# Side-chain replacements in a nanobody against a bacterial Knr4/Smi1-like domain-containing protein

Target sequence: MSIVERIKKIEELDTNLKGGASEEQIIRAEKRLELKFPEEYKDYVKEFGAISFLGNEWTGLNVDGYLNVVNMTEEERALNEFFPKKYFVIENIGVDRMLVISDEKGKIYTIQYDKKELICNSLSEYLDICLEEN

Starting nanobody (VHH) sequence: QVQLQESGGGLVQPGGSLRLSCAASGFSINNYIMSWVRQAPGEGREWVSSIYGKLNVTWYADSVKGRFTIARDNVKNTLYLLMDSLKSDDTAVYYCAKQRSTSRPDDYDYWGQGTQVTVSS

In silico complex, binder last:
């Protein structure tokens, strides 16, 4: 089941009022961040833009403010000298500088100051963590 | 109807220990960042500790590191604060609080009534 189909089934899902991102918006974001988004992240932002559910707020595109992935990632890159190149922010946990970030292959990590830990291998697996399906 | 109810406060001598409990209903504590916040007489609120069950991570204020432990029991839906090596400066009303969502630091949408901890010789 695709990540898009799984997200559509979430109860109490909040999606971006402006809808999903265009391919052009994705290409511009990749240029601005100097990276390539993993396929699942592109599928997610194309369909939904950004989502909130069960206390989680994921970054996305076609959204203004702090949930915009370019805005969030650029701000955190500037604030943390240890923020690794070719990574982008999925979710700001909002406590003691902890972030959930993704590399270009879709592996998901936490980062807090200079400490980075792999927590799962795809956005779909991160969705499992958010939904407590494992 | 979200409810948070603290218990376990009391009077204790310096160097003593207490365990605070916060029984939660109306939501799963595992899904949200849960925090202990304290307020001494005449002072502002001071964040003490947080736990996020989804990522199994905990955080502590510098003033309590090494002395306090935050924990949870998902079956009982109960948050704990284990306090050791208590000092007079720890005297306060202790509140448990639920954060509205990730990305919203210090945005607590529900609070308990508080439980008094008094450390005196």

The site on the Knr4/Smi1-like protein consisted mostly of loops, with contributions from strand and helix residues. It combined a hydrophobic patch (Ile93, Val95, Met98), accessible backbone from Leu54 to Glu57, and the acidic side chains of Glu57, Glu91 and Glu132. Of the nanobody's three binding loops, CDR1 reached from target Glu132 to Val95, CDR2 covered the hydrophobic patch and Asn56, and CDR3 lay between Glu57 and the Glu91–Gly94 segment. Numbering is sequential along each chain and follows no antibody scheme.

All structures and outcomes described here are computational predictions, and none was measured experimentally. Each variant was built on and compared with the working design, the best sequence up to that point.

## T102V

Replacing Thr102 in CDR3 with valine was predicted to weaken binding severely. The threonine had nestled against target Glu91 and Ile93, hydrogen bonding to Glu91 and to the backbone of Gly55 and Glu57. The variant could not be placed reliably on the target. Valine is nearly the same shape but has a methyl in place of the hydroxyl, which suggests that the hydroxyl mattered. Thr102 was retained.

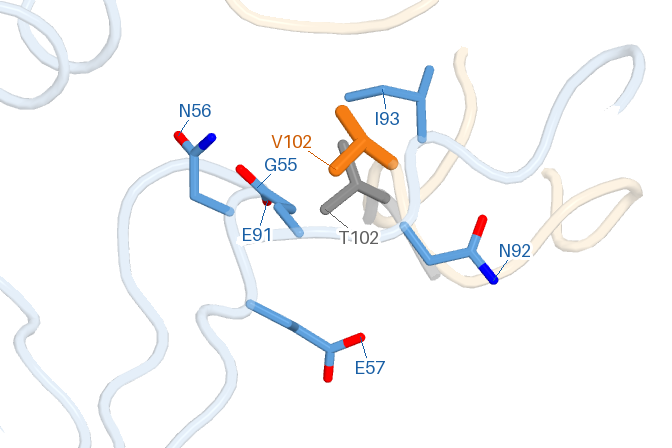
T102V beside target Gly55, Glu57, Glu91 and Ile93, with the old side chain in gray, the new one in orange and target residues in blue. Only one of the repeated predictions is pictured each time, with dashes for its possible hydrogen bonds; the text goes by what most predictions agree on, which may be fewer bonds.

## N30I and S50G

Together, N30I in CDR1 and S50G in CDR2 were predicted to be neutral and were not adopted. Ile30 gave up the asparagine's hydrogen bond to target Glu132 and rested against Glu133 and Asn134 instead. Ser50 had only grazed target Val95, and glycine made no persistent contact. The new packing may have offset the lost bond, although the two replacements were not separated.

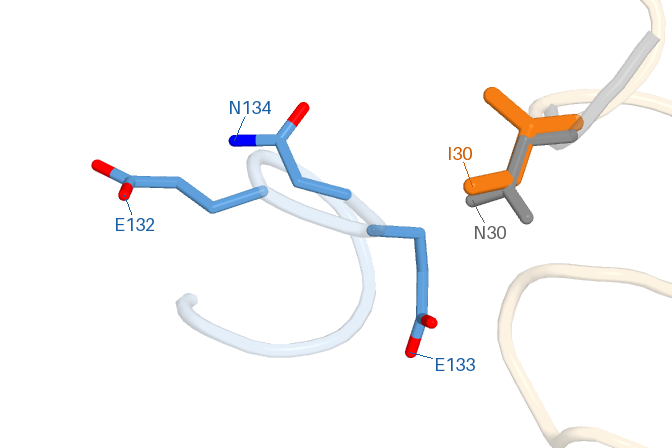
N30I with target Glu132, Glu133 and Asn134.

## S101K

The CDR3 replacement S101K left predicted binding essentially unchanged. Lysine preserved the contacts with target Gly55 and Glu57, adding a salt bridge to Glu57 and a hydrogen bond to target Ser52. Elsewhere, binder Asn30 lost its hold on target Glu132, so gains and losses may have cancelled. The working design kept Ser101.

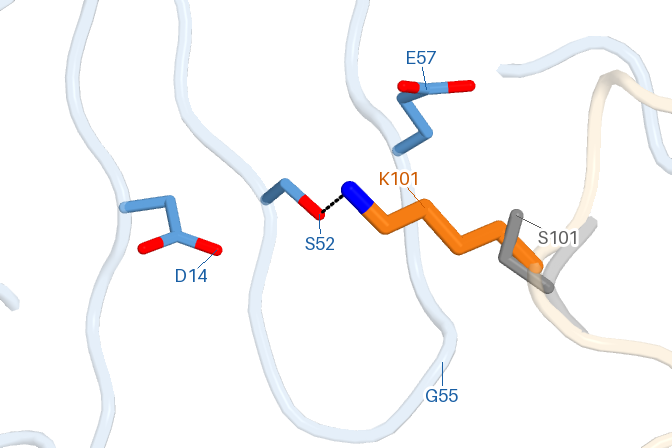
S101K with target Asp14, Ser52, Gly55 and Glu57.

## R104S

R104S, also in CDR3, was predicted to destabilize the complex. Arginine had formed a salt bridge with target Glu57, whereas the short, uncharged serine scarcely reached Glu57 or Tyr66. The contact between binder Asn30 and target Glu132 also disappeared. Loss of the charge pair was the most direct explanation, and Arg104 stayed.

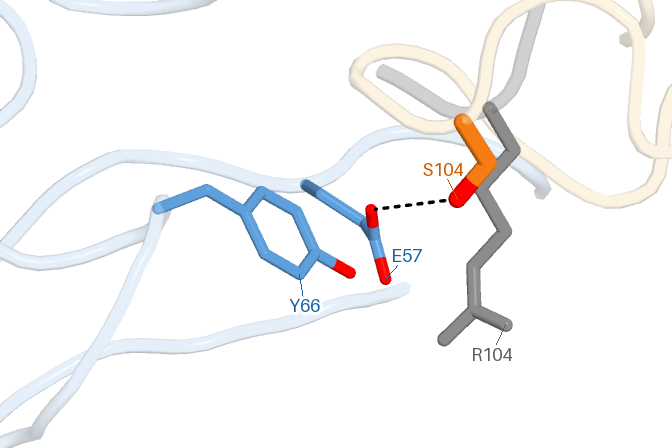
R104S with target Glu57 and Tyr66.

## T102I

Isoleucine at binder position 102 produced a large predicted loss and was discarded. No dependable binding arrangement emerged. Like valine, isoleucine keeps threonine's branching but offers no side-chain hydrogen bond to target Glu91 or the nearby backbone, so it probably left polar groups covered and unpaired.

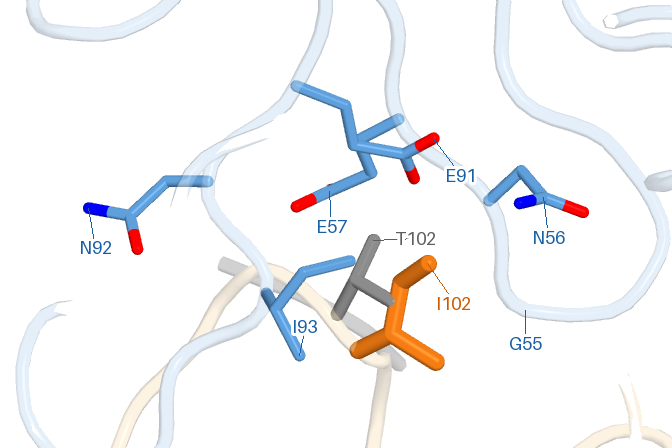
T102I with target Gly55, Glu57, Glu91 and Ile93.

## S28K and S103G

Combining S28K in CDR1 with S103G in CDR3 was predicted to strengthen binding, and this variant became the working design. Ser28 had brushed target Glu132, while Lys28 had no steady partner in this structure. Ser103 had lain against target Glu57 and Tyr66 and bonded to the backbone of Asn92. Gly103 kept the backbone pairing with Asn92 and added backbone hydrogen bonds to target Ile93 and Tyr66. Glycine's small size and flexibility may have let the loop settle closer, but neither replacement was tested alone.

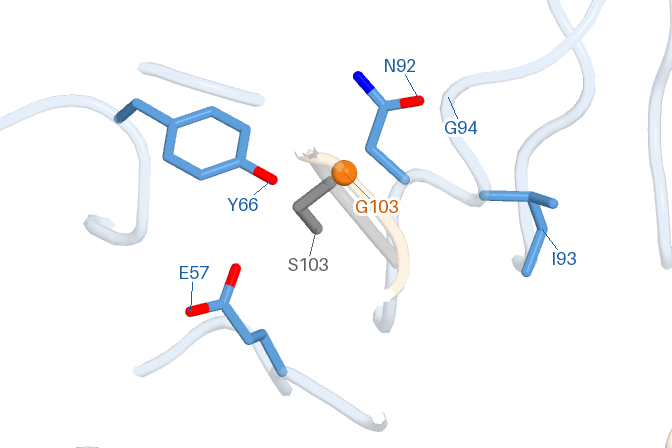
S103G with target Glu57, Tyr66, Asn92 and Ile93.

## L55Q

In CDR2, L55Q was predicted to be strongly deleterious. Leucine had made a nonpolar contact with target Ile93, and with glutamine the nanobody's position became uncertain. A polar amide is costly to remove from water and probably found little compensation on this hydrophobic surface. Leu55 was retained.

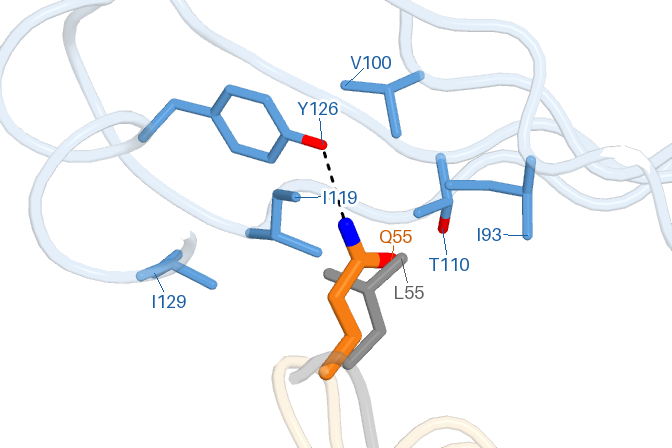
L55Q with target Ile93, Val100, Ile119, Tyr126 and Ile129.

## Y52D and T102L

The pairing of Y52D in CDR2 with T102L in CDR3 was predicted to destabilize the complex greatly and was dropped. Binder Tyr52 had hydrogen bonded to target Asn56 and leaned on Ile93, while Thr102 had bonded to target Gly55, Glu57 and Glu91. The variant gave no trustworthy complex. Aspartate removed a ring and brought negative charge to an acidic site, and leucine removed a hydroxyl, so either or both could have been responsible.

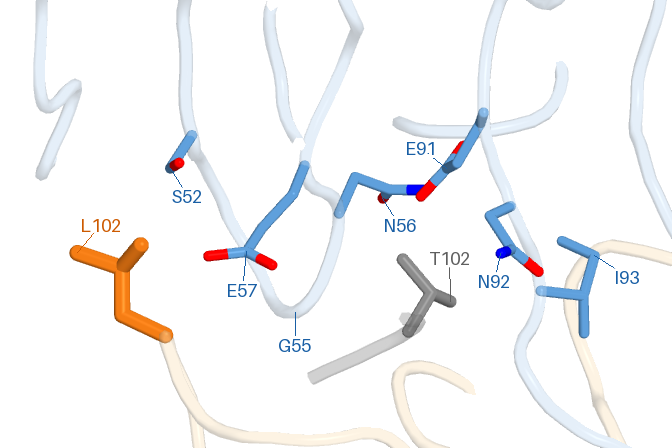
T102L, with the variant superimposed on the earlier design's pose, beside target Gly55, Glu57, Glu91 and Ile93.

## V57L and G103L

A large predicted loss followed V57L in CDR2 together with G103L in CDR3, and neither was kept. Binder Val57 had contacted target Met98, and the Gly103 backbone had bonded to target Tyr66, Asn92 and Ile93. The variant's placement was too uncertain to assign new contacts. Both replacements added bulk, making crowding at either position plausible.

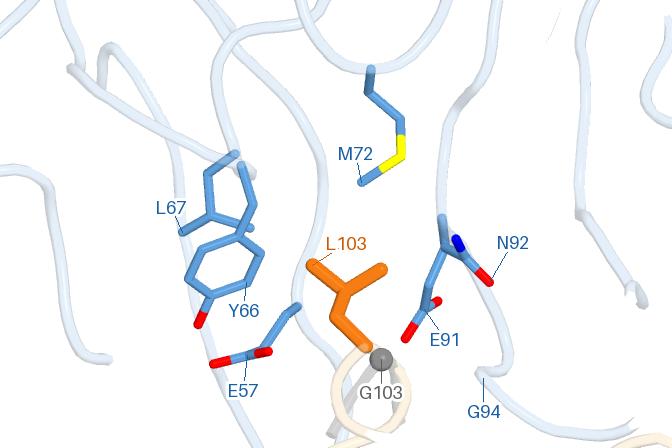
G103L with target Glu57, Tyr66, Leu67, Met72 and Asn92.

## V57A

V57A in CDR2 was predicted to stabilize the complex and entered the working design. Alanine lay against target Met98 just as valine had, so the contacts did not explain the gain. A smaller side chain may simply have fitted more easily.

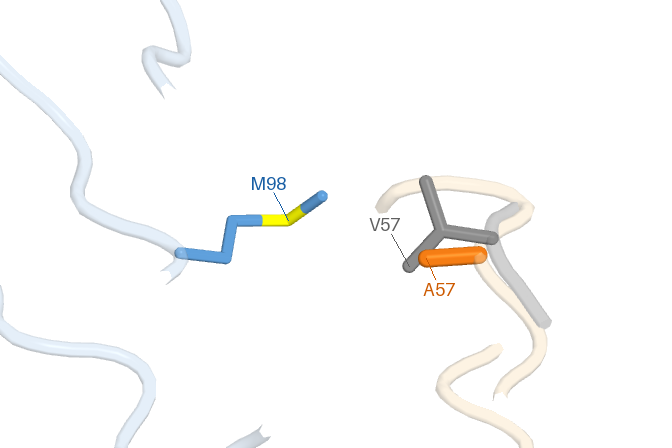
V57A with target Met98.

## G103Q and P105Y

The CDR3 replacements G103Q and P105Y were together predicted to weaken binding sharply and were rejected. Gln103 kept the backbone bonds to target Asn92 and Ile93, gained one to the Glu57 backbone, and pressed against Tyr66 and Asn92, but lost the hydrogen bond to Tyr66. Tyr105 met target Gly94 more fully than proline had. The contacts alone did not account for so large a loss. Added bulk, or removal of the distinctive backbone preferences of glycine and proline, may have strained the loop.

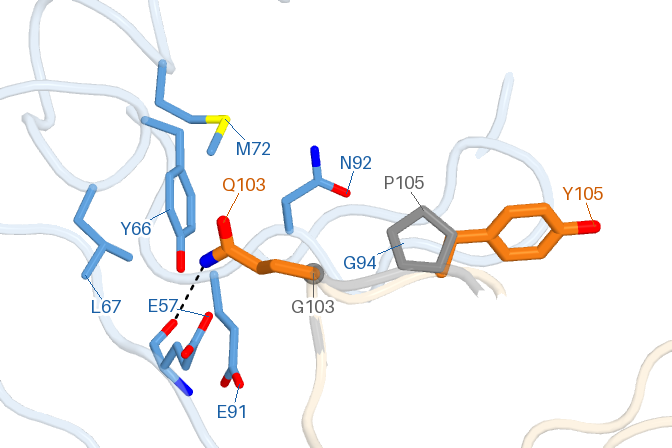
G103Q and P105Y with target Glu57, Tyr66, Asn92 and Gly94.

## Y32M and K54G

Introducing Y32M in CDR1 and K54G in CDR2 was predicted to be highly deleterious. Binder Tyr32 had covered target Leu54 and Gly55, and binder Lys54 had hydrogen bonded to target Asn56 and the backbone of Leu54 and Cys130. No well-defined complex remained. Glycine cannot reproduce lysine's reach, and methionine lacks tyrosine's flat ring, but their shares of the loss were unresolved. Both original residues stayed.

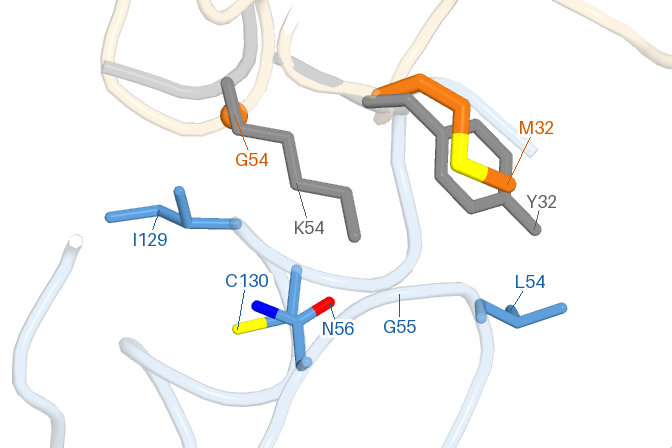
K54G and Y32M with target Leu54, Gly55, Asn56 and Cys130.

## N30S

N30S in CDR1 was predicted to be neutral and was not carried forward. In the working design at this stage, Asn30 made only glancing contact with target Glu133. Serine did the same, consistent with a peripheral position that contributed little.

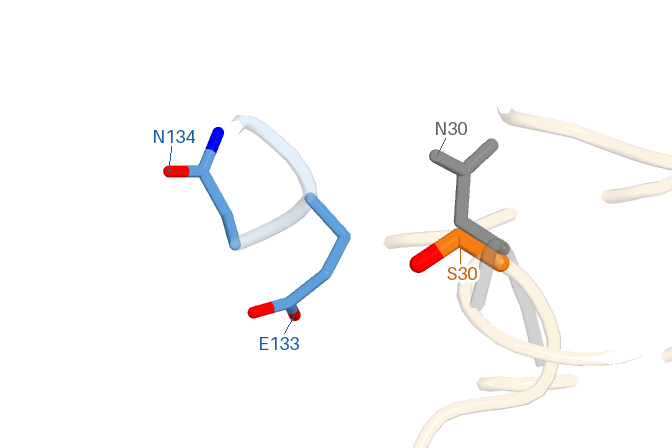
N30S with target Glu133 and Asn134.

## N31T

The neighboring replacement N31T gave a large predicted gain and joined the working design. Asn31 had hovered near target Leu54, Gly55, Cys130 and the C-terminal residues without engaging them firmly. Threonine sat against Leu54 and hydrogen bonded to Glu132. Target Glu132 also acquired a salt bridge from binder Lys28, a hydrogen bond from Asn30 and contact with Lys54, while binder Arg104 lost its packing against target Glu57 but kept the salt bridge. Threonine's methyl and hydroxyl appear to have suited the adjacent nonpolar and acidic partners, perhaps organizing CDR1 around Glu132.

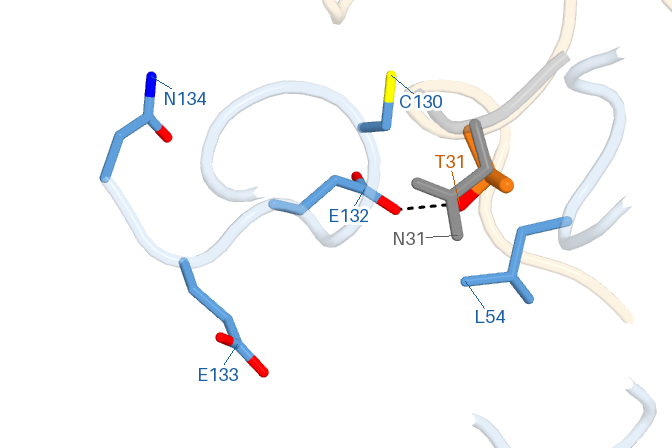
N31T with target Leu54, Cys130 and Glu132.

## N30S alongside Thr31

Repeated with Thr31 present, N30S made no appreciable difference to predicted binding. Binder Asn30 now hydrogen bonded to target Glu132, and serine preserved that bond, suggesting that either small polar donor sufficed. Asn30 remained.

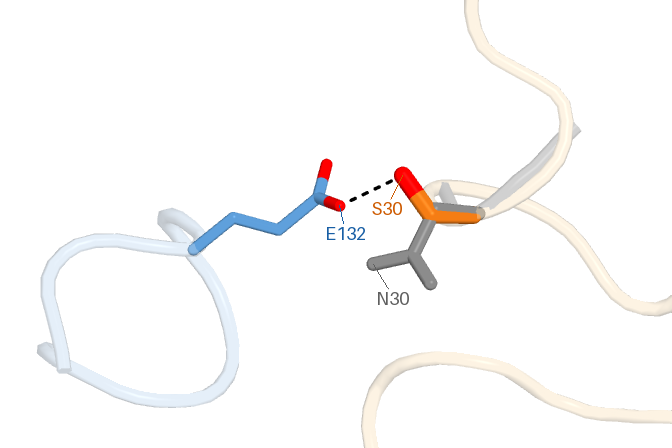
N30S with target Glu132.

## T102L

On its own, T102L was predicted to weaken binding and was set aside. Leucine kept the backbone pairing with target Gly55 and the packing against Glu91 and Ile93, but lost the side-chain hydrogen bonds to Glu91 and the Gly55 and Glu57 backbone. This again implicated the threonine hydroxyl. The loss was milder than with valine or isoleucine, but the working design had since changed, so leucine was not necessarily the better substitute.

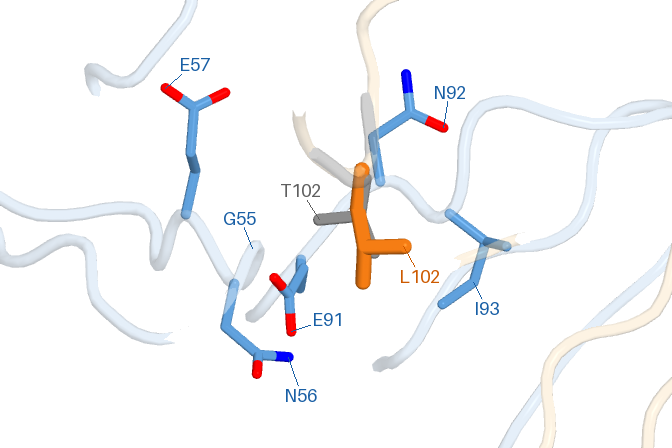
T102L with target Gly55, Glu57, Glu91 and Ile93.

## S101H

Histidine at binder position 101 was predicted to leave the stability of the complex about the same and was not adopted. Like serine, it lay against target Gly55 and Glu57, although binder Thr102 lost its bond to the Glu57 backbone. Taken with S101K, this suggested room for larger side chains here.

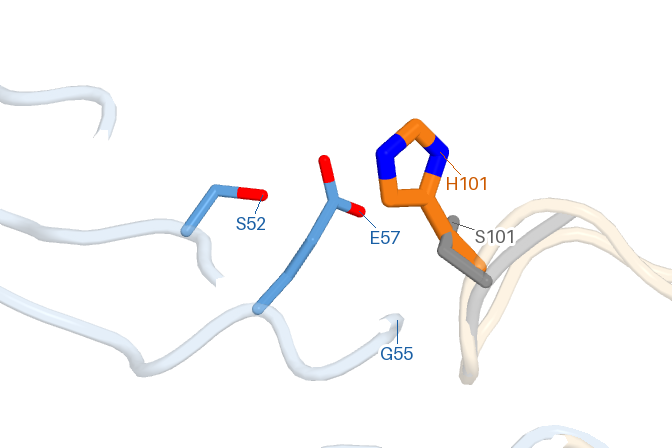
S101H with target Ser52, Gly55 and Glu57.

## P105T

P105T in CDR3 brought neither a predicted gain nor a loss. Proline had only skimmed target Gly94, whereas threonine hydrogen bonded to its backbone, and binder Trp59 gained a bond to the backbone of target Val95. These bonds may have merely replaced bonds to water or offset lost rigidity. Pro105 was kept.

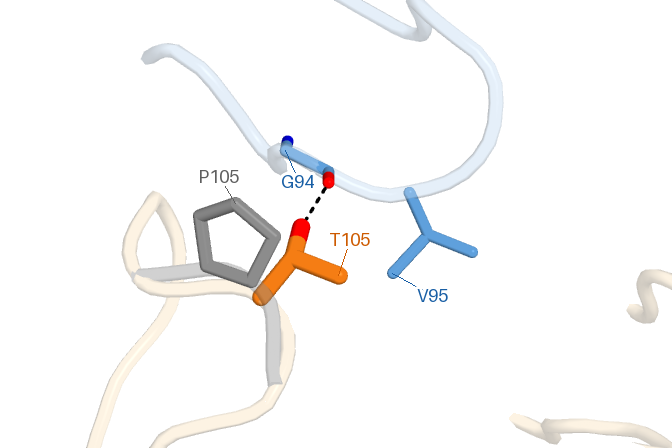
P105T with target Gly94 and Val95.

## S28K, N31T, V57A and S103G combined

The best design overall carried these four replacements. It was predicted to bind far more strongly than the starting nanobody, and its interface was modelled with confidence.

Final nanobody sequence: QVQLQESGGGLVQPGGSLRLSCAASGFKINTYIMSWVRQAPGEGREWVSSIYGKLNATWYADSVKGRFTIARDNVKNTLYLLMDSLKSDDTAVYYCAKQRSTGRPDDYDYWGQGTQVTVSS

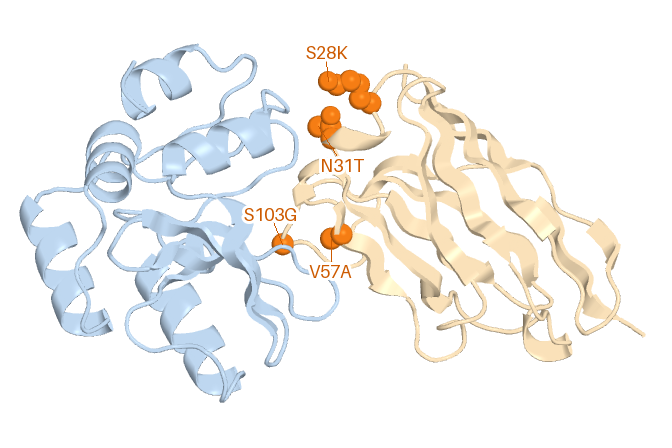
The whole final complex, with the target in pale blue, the nanobody in pale orange and side chains that differ from the start as orange spheres.

In CDR3, the predictions favored threonine at 102, bonding to target Glu91 and the Gly55 and Glu57 backbone, and a positive arginine at 104 opposite target Glu57. Glycine appeared to suit binder position 103, although every change there came with another. In CDR1, they favored Thr31 between target Leu54 and Glu132, with binder Lys28 and a small polar residue at 30 also engaging that glutamate. The target's hydrophobic patch was best served by leucine at binder position 55 and a small alanine at 57. Binder Tyr32, Tyr52 and Lys54 were changed only in paired replacements, and Ile33 and Trp59 not at all, so their individual importance was inferred from contacts.

Binder positions 30, 101 and 105 tolerated some variation, but new contacts there brought no predicted benefit. The predictions argued against nonpolar side chains at 102, a polar one at 55, loss of the charge at 104 and, less certainly, added bulk at 103.